# A helical minibinder against Leptospira FlgN

Target, the Leptospira flagellar protein FlgN: MSDLNSIHPDQSLIVLYGDKILLLDQLISNQKRQIEVFGFGDGEGAAKIEDSNLKIIHQLCSLDRLIEKTEEAVPQTSQLIELTEILFQKMEESRLLHSQTEKKMKEILKEYQKELNQVQVQIQLKRHLRQDYWKTGTC

Starting binder, 76 residues: SSSRLRSFLSLASEMVQVLPRLKSLEEEVEEEVEEEEEEDEEDVEELEALAAKLRAKYRFARFLFAMFLTFFFSFD

This is the structural model for those sequences.
Amino acid sequence: MSDLNSIHPDQSLIVLYGDKILLLDQLISNQKRQIEVFGFGDGEGAAKIEDSNLKIIHQLCSLDRLIEKTEEAVPQTSQLIELTEILFQKMEESRLLHSQTEKKMKEILKEYQKELNQVQVQIQLKRHLRQDYWKTGTC
Amino acid sequence: SSSRLRSFLSLASEMVQVLPRLKSLEEEVEEEVEEEEEEDEEDVEELEALAAKLRAKYRFARFLFAMFLTFFFSFD
């Protein structure tokens, strides 16, 4: 493959993989902060972080389309292989963090269900006692 | 892929159950506040605190639901 300009196509792919690593690092940082924010009970903060995550994901999707086209024109080198290994590690880390966040959301919802069951029992008891009070002639 | 869809549907199912339950129960607590309003100030304060707590949890759950919608799209 001849050099079509001062930069080889494999150098373009190296830059694109570097950009993807940067975006994945930003996403991972956000995901770690989001898990922390869930721990503080800050739903608005978690939702704002997810809005930022969505923007990063859109950038990753656009970048992936360009990478796919560029990969078709470029043979694998040892440097590119090394970068893809780093990318896989970052993607796996992000996937695990996403799973942790999902797990946390489910745990919170289960806790809410338990609390709602307790509140429901409280209200049913108050209504029952008020009804019995009236039936026994005090109001 | 199938595992991921099942996980998404499980979480969506939880959210669909919790949100209306929170709202309904908050409204039931507000009804109890009205029934107790002139009888026992300590009971009214307890019920009002409970209503505020449920309202805060409803708000948090609403943010979880909003986040969940984008969370599904953000995975791929």

The binder laid two helices along a largely helical face of FlgN. In the middle of the site, the target presented nonpolar side chains, including Phe38, Met105, Ile108, Leu109, Tyr112 and Leu116. Toward one end lay its Gln34, Glu50 and His98; toward the other, its Lys126, Arg127 and Arg130 faced acidic binder residues.

All structures and binding effects here were computed, and confirming them would take experiments. Each mutant of the binder was compared with the incumbent, the best design up to that point.

## Around target Phe38 and Met105

F60Y was predicted to be neutral. Binder Phe60, on the second helix, lay against the target's Gly41–Gly43 turn and its Phe38, Ile108 and Tyr112. Tyrosine kept all of these but Phe38, while binder Leu64 picked up target Ile108. Either ring apparently covered the turn adequately, and the mutation was not kept.

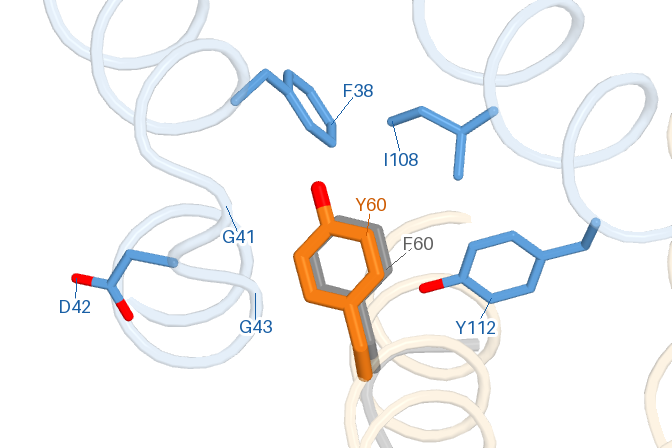
F60Y near target Phe38, Gly41–Gly43, Ile108 and Tyr112, with the old side chain gray, the new one orange and target residues blue. Throughout, dashed lines are the polar contacts of just the one model drawn; the description keeps to bonds found in a majority of the models.

With M67R, predicted binding was reduced. Binder Met67, further along that helix, had touched target Gln34, Phe38, Ala46, Ala47, Glu50 and Met105. Arginine retained only Ala47 and Glu50 and formed a salt bridge to target Asp51. That ion pair, even with new packing from binder Phe68, probably could not repay the loss of nonpolar contact around Phe38 and Ala46.

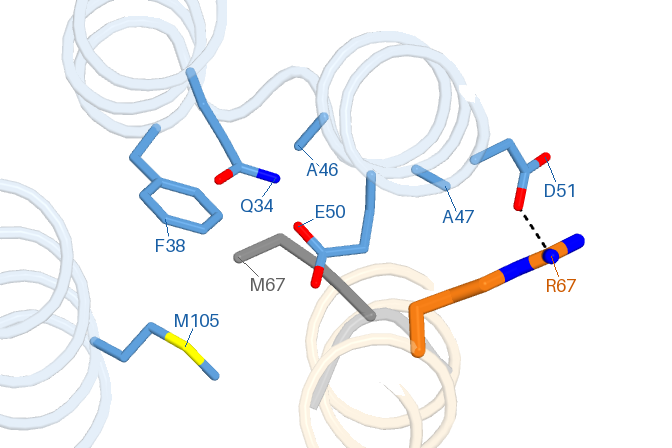
M67R with target Phe38, Ala46, Ala47, Glu50, Asp51 and Met105.

M67I, at the same position, was predicted to be beneficial and became the incumbent. Isoleucine also gave up target Gln34 and Met105, but unlike arginine it stayed against Phe38 and Ala46 as well as Ala47 and Glu50. A compact, branched hydrocarbon may fit this surface with less loss of freedom than flexible methionine.

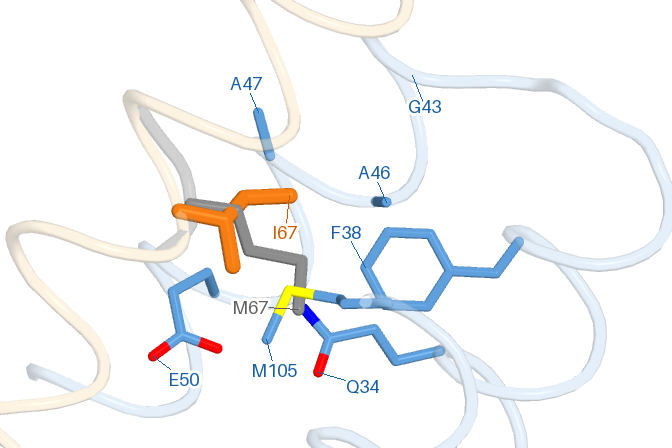
M67I with target Gln34, Phe38, Ala46, Ala47, Glu50 and Met105.

L64M left predicted binding unchanged. In the incumbent, binder Leu64 sat among target Phe38, Met105, Ile108 and Leu109, and methionine reached the same group. Small packing gains nearby came with the loss of a hydrogen bond from binder Gln17 to target Gln113. The two similarly sized nonpolar residues seemed interchangeable, so leucine stayed.

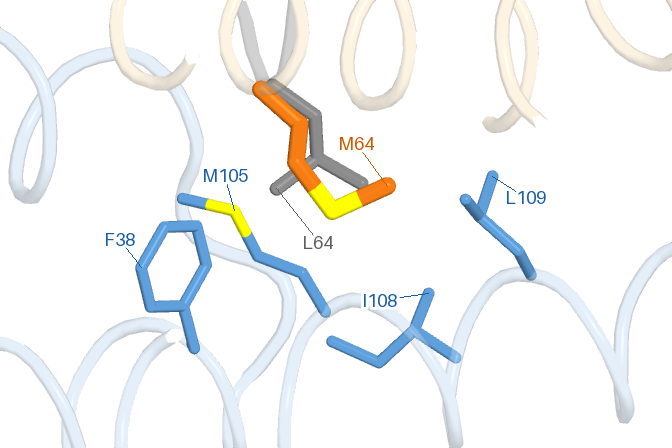
L64M among target Phe38, Met105, Ile108 and Leu109.

S10E, on the first helix, was also predicted to be neutral. Binder Ser10 had only grazed target Lys106, whereas glutamate formed a salt bridge with it. Ion pairs at the edge of an interface compete with water and often add little, which may be why this one earned no advantage.

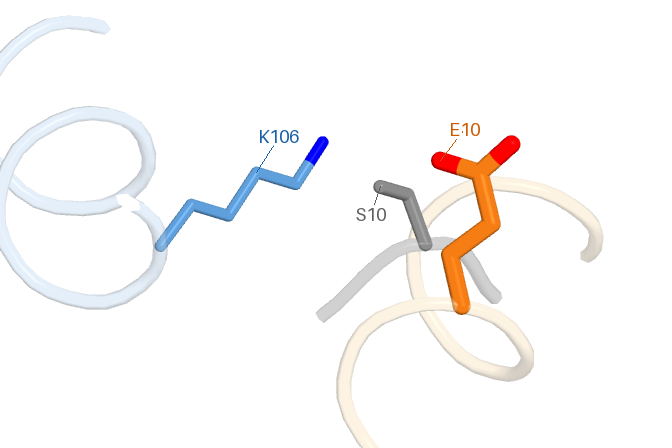
S10E beside target Lys106.

L64R was predicted to be strongly deleterious. The mutant could not be placed on FlgN with confidence, so there were no new contacts to interpret. The likely difficulty was putting a charge among target Phe38, Met105, Ile108 and Leu109, which had accepted leucine and methionine but offered nothing to replace arginine's hydration.

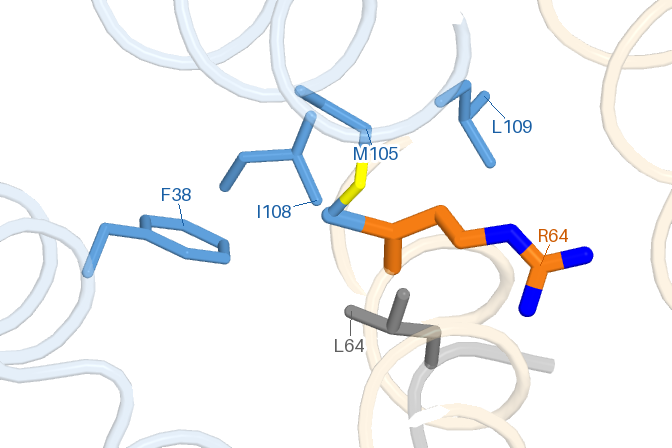
L64R with target Phe38, Met105, Ile108 and Leu109.

## Between target Glu50 and His98

Predicted binding was improved by F71Q, which joined M67I in the incumbent. Binder Phe71, late in the second helix, had rested on target His98, Thr101, Glu102 and Met105. Glutamine kept His98, packed against Glu50, and hydrogen-bonded to target Gln34 and Glu50. An amide, able to donate and accept hydrogen bonds, plausibly suited these polar surroundings better than a phenyl ring.

The neighbors adjusted too: binder Met15 and Ile67 now touched target Met105, and binder Leu11 reached Glu102. The contacts from binder Gln17 to target Gln113 and from binder Phe60 to target Tyr112 were lost.

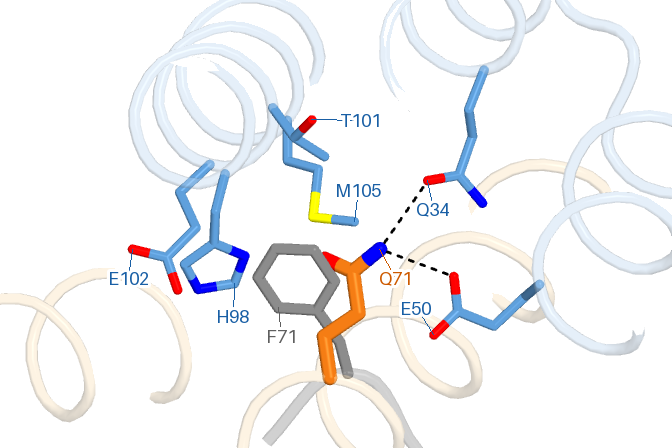
F71Q with target Gln34, Glu50, His98, Thr101, Glu102 and Met105.

## From target Tyr112 to Arg130

L25V made no appreciable difference to predicted binding. Binder Leu25, midway along the first helix, lay on target Leu116 and Gln120. Valine held both and added Val119, although binder Glu28 lost its salt bridge to target Arg127. The smaller side chain seemed sufficient here, but gave no reason to replace leucine.

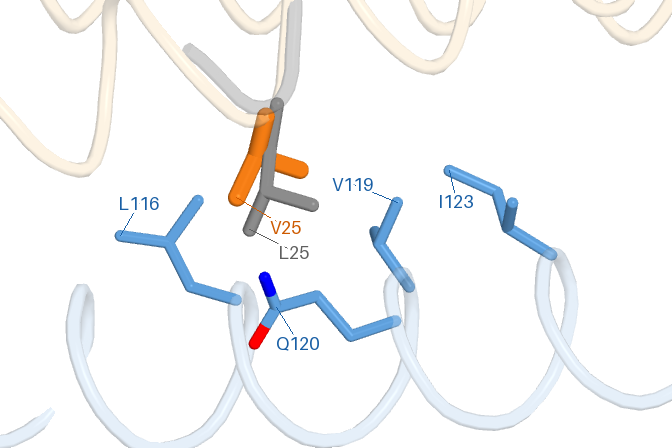
L25V with target Leu116, Val119, Gln120 and Ile123.

The conservative mutation K57R was predicted to be neutral. Binder Lys57, on the second helix, leaned against target Tyr112 and paired its charge with target Glu115. Arginine did the same, as one might expect of another long chain ending in a positive charge.

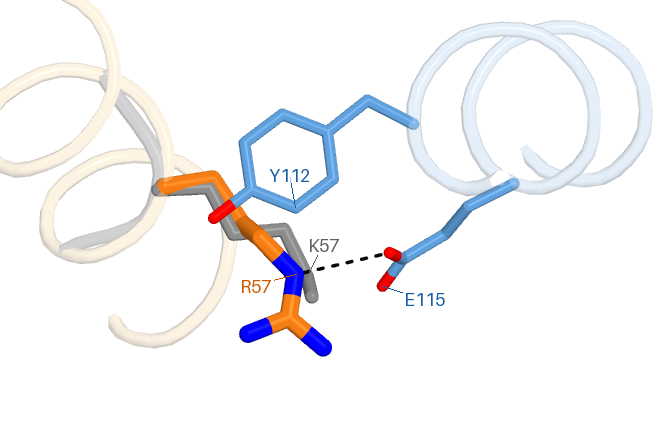
K57R with target Tyr112 and Glu115.

For E36Q, predicted binding was again unchanged. Binder Glu36, at the far end of the first helix, had formed a salt bridge with target Arg130, and the uncharged glutamine made only glancing contact. That bridge appeared dispensable, perhaps because binder Glu32 already paired with the same arginine.

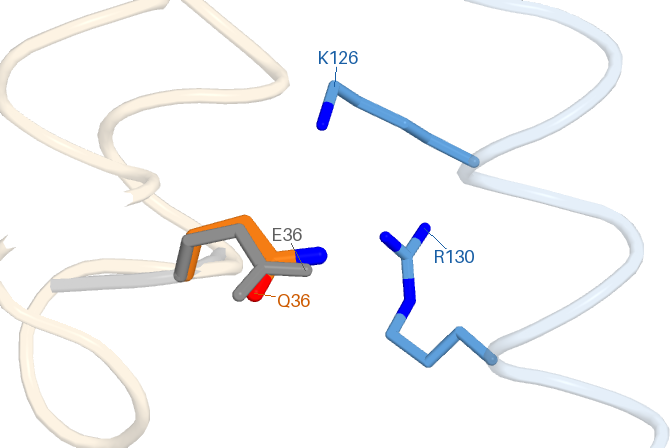
E36Q near target Lys126 and Arg130.

L22R sharply reduced predicted binding and yielded no reliable model of the complex. Binder Leu22 had nestled against target Tyr112 and Leu116 near the middle of the interface. Arginine presumably brought excess length and an unpaired charge into that nonpolar contact, though without a dependable structure this remained an inference.

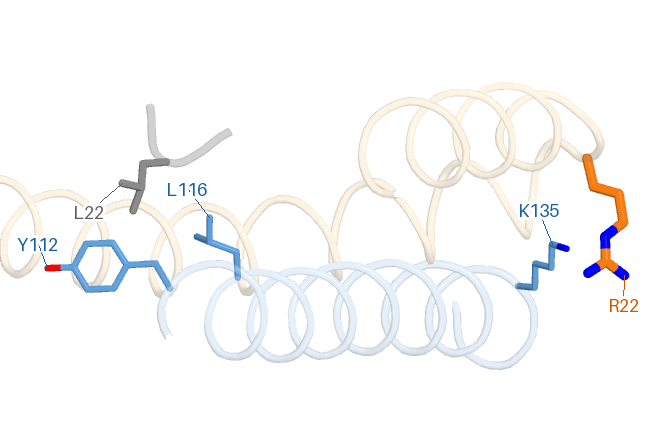
L22R laid onto the incumbent's pose, with target Tyr112, Leu116 and Lys135.

## Alongside target Met105 and Leu109

M15F was predicted to be beneficial and was carried forward with M67I+F71Q. Binder Met15, on the first helix, touched target Met105 and Leu109, and phenylalanine had the same partners. Elsewhere, binder Arg59 gained a salt bridge to target Glu44, and binder Ser10 lost a hydrogen bond to target Lys106. The contacts alone did not explain the improvement, although a broad, rigid ring may cover this nonpolar patch more fully.

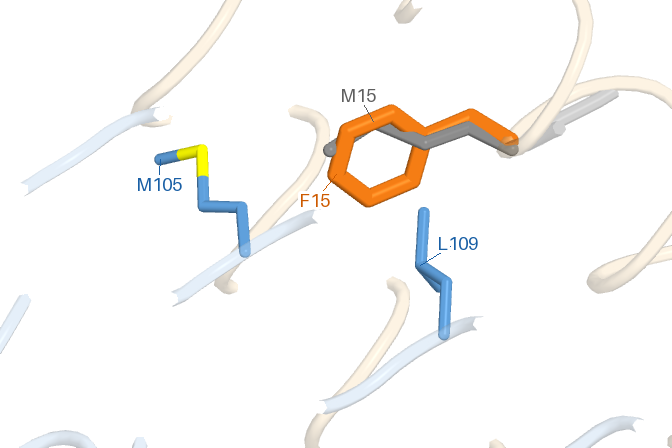
M15F against target Met105 and Leu109.

## The margins of the site

Predicted binding held steady with E32Y. Binder Glu32 had touched target Ile123 and formed salt bridges with Arg127 and Arg130. Tyrosine instead lay against target Lys126, Arg127 and Arg130, while binder Glu28 took over Ile123 and binder Glu35 paired with Arg130. Ring packing and these adjustments may have offset the lost charge, and glutamate was retained.

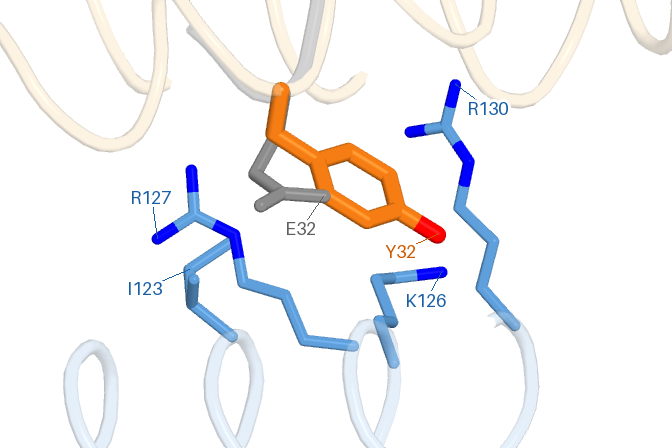
E32Y with target Ile123, Lys126, Arg127 and Arg130.

L11I, early in the first helix, was predicted to be neutral. Binder Leu11 contacted target Glu102, Met105 and Lys106. Isoleucine kept Glu102 and Lys106, but both it and binder Phe15 lost touch with Met105. Those particular contacts therefore seemed to matter little.

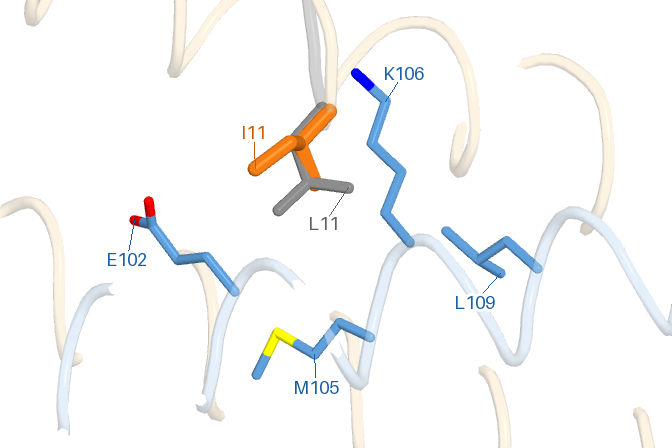
L11I with target Glu102, Met105, Lys106 and Leu109.

With F75Q, predicted binding was essentially unchanged. Binder Phe75, in the tail beyond the second helix, rested on target Ile57 and His98. Glutamine let go of Ile57 but stayed against His98 and hydrogen-bonded to it. Trading nonpolar contact for a polar one apparently came out even here, in contrast to the same substitution at binder position 71.

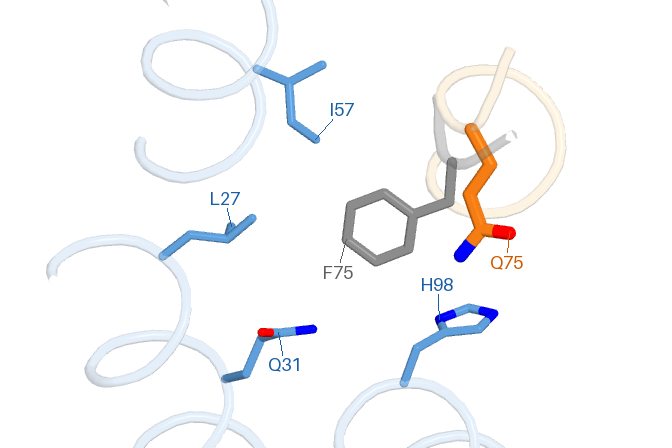
F75Q with target Leu27, Gln31, Ile57 and His98.

E46Q was likewise predicted to have no real effect. Binder Glu46, early in the second helix, only brushed target Gln122, and glutamine made no persistent contact with FlgN. There was probably little interaction here to lose by removing the charge.

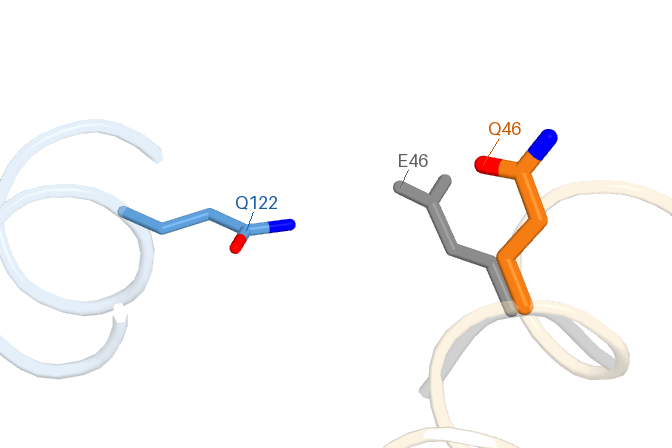
E46Q near target Gln122.

E36W left predicted binding about where it had been, so the incumbent stood. Tryptophan replaced binder Glu36's salt bridge with packing against target Arg130, and binder Glu35 formed a bridge to that arginine instead. With glutamate, glutamine and tryptophan all faring alike, this position seemed indifferent to both charge and bulk.

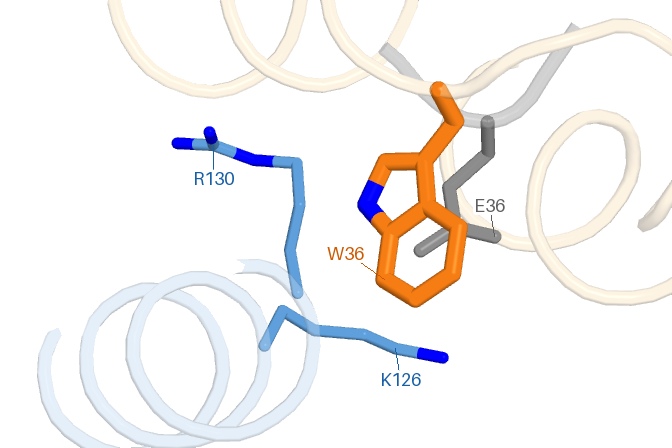
E36W near target Lys126 and Arg130.

## What the predictions favor on FlgN

The best design was M15F+M67I+F71Q. It had a confidently modelled interface, and its predicted binding was greatly improved over the starting binder's.

Final binder: SSSRLRSFLSLASEFVQVLPRLKSLEEEVEEEVEEEEEEDEEDVEELEALAAKLRAKYRFARFLFAIFLTQFFSFD

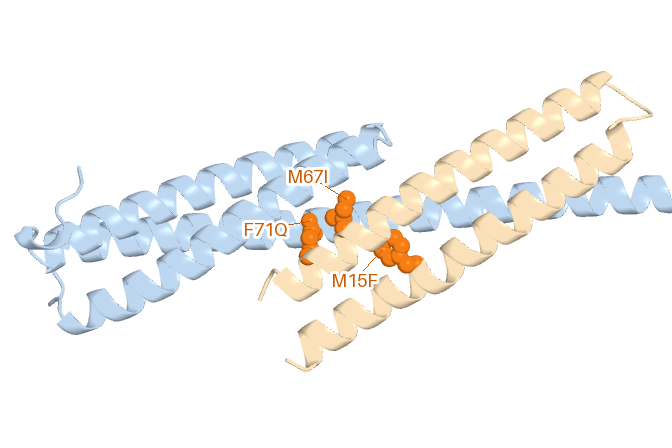
The final complex, with FlgN pale blue, the binder pale orange and the side chains that differ from the start as orange spheres.

The predictions favored a nonpolar center. Binder position 64 took leucine or methionine against target Phe38 and Ile108, and Leu22 covered target Tyr112 and Leu116. Position 67 did best with isoleucine over target Phe38, Ala46 and Ala47, and position 15 preferred phenylalanine to methionine over target Met105 and Leu109. Either aromatic tried at position 60 served against the target's glycine-containing turn. Where the surface turned polar, at target Gln34, Glu50 and His98, position 71 favored a hydrogen-bonding glutamine.

Binder Val18 and Arg21 also engaged the target, the latter hydrogen-bonding to Gln113, Asn117 and Gln120, but neither was varied. Conservative swaps at binder positions 11, 25 and 57 were tolerated, and making or removing individual salt bridges at positions 10, 32 and 36 changed little.

The thing to avoid was charge in the nonpolar center. Arginine was predicted to be deleterious at binder position 67, even with a salt bridge to show for it, and severely so at positions 22 and 64.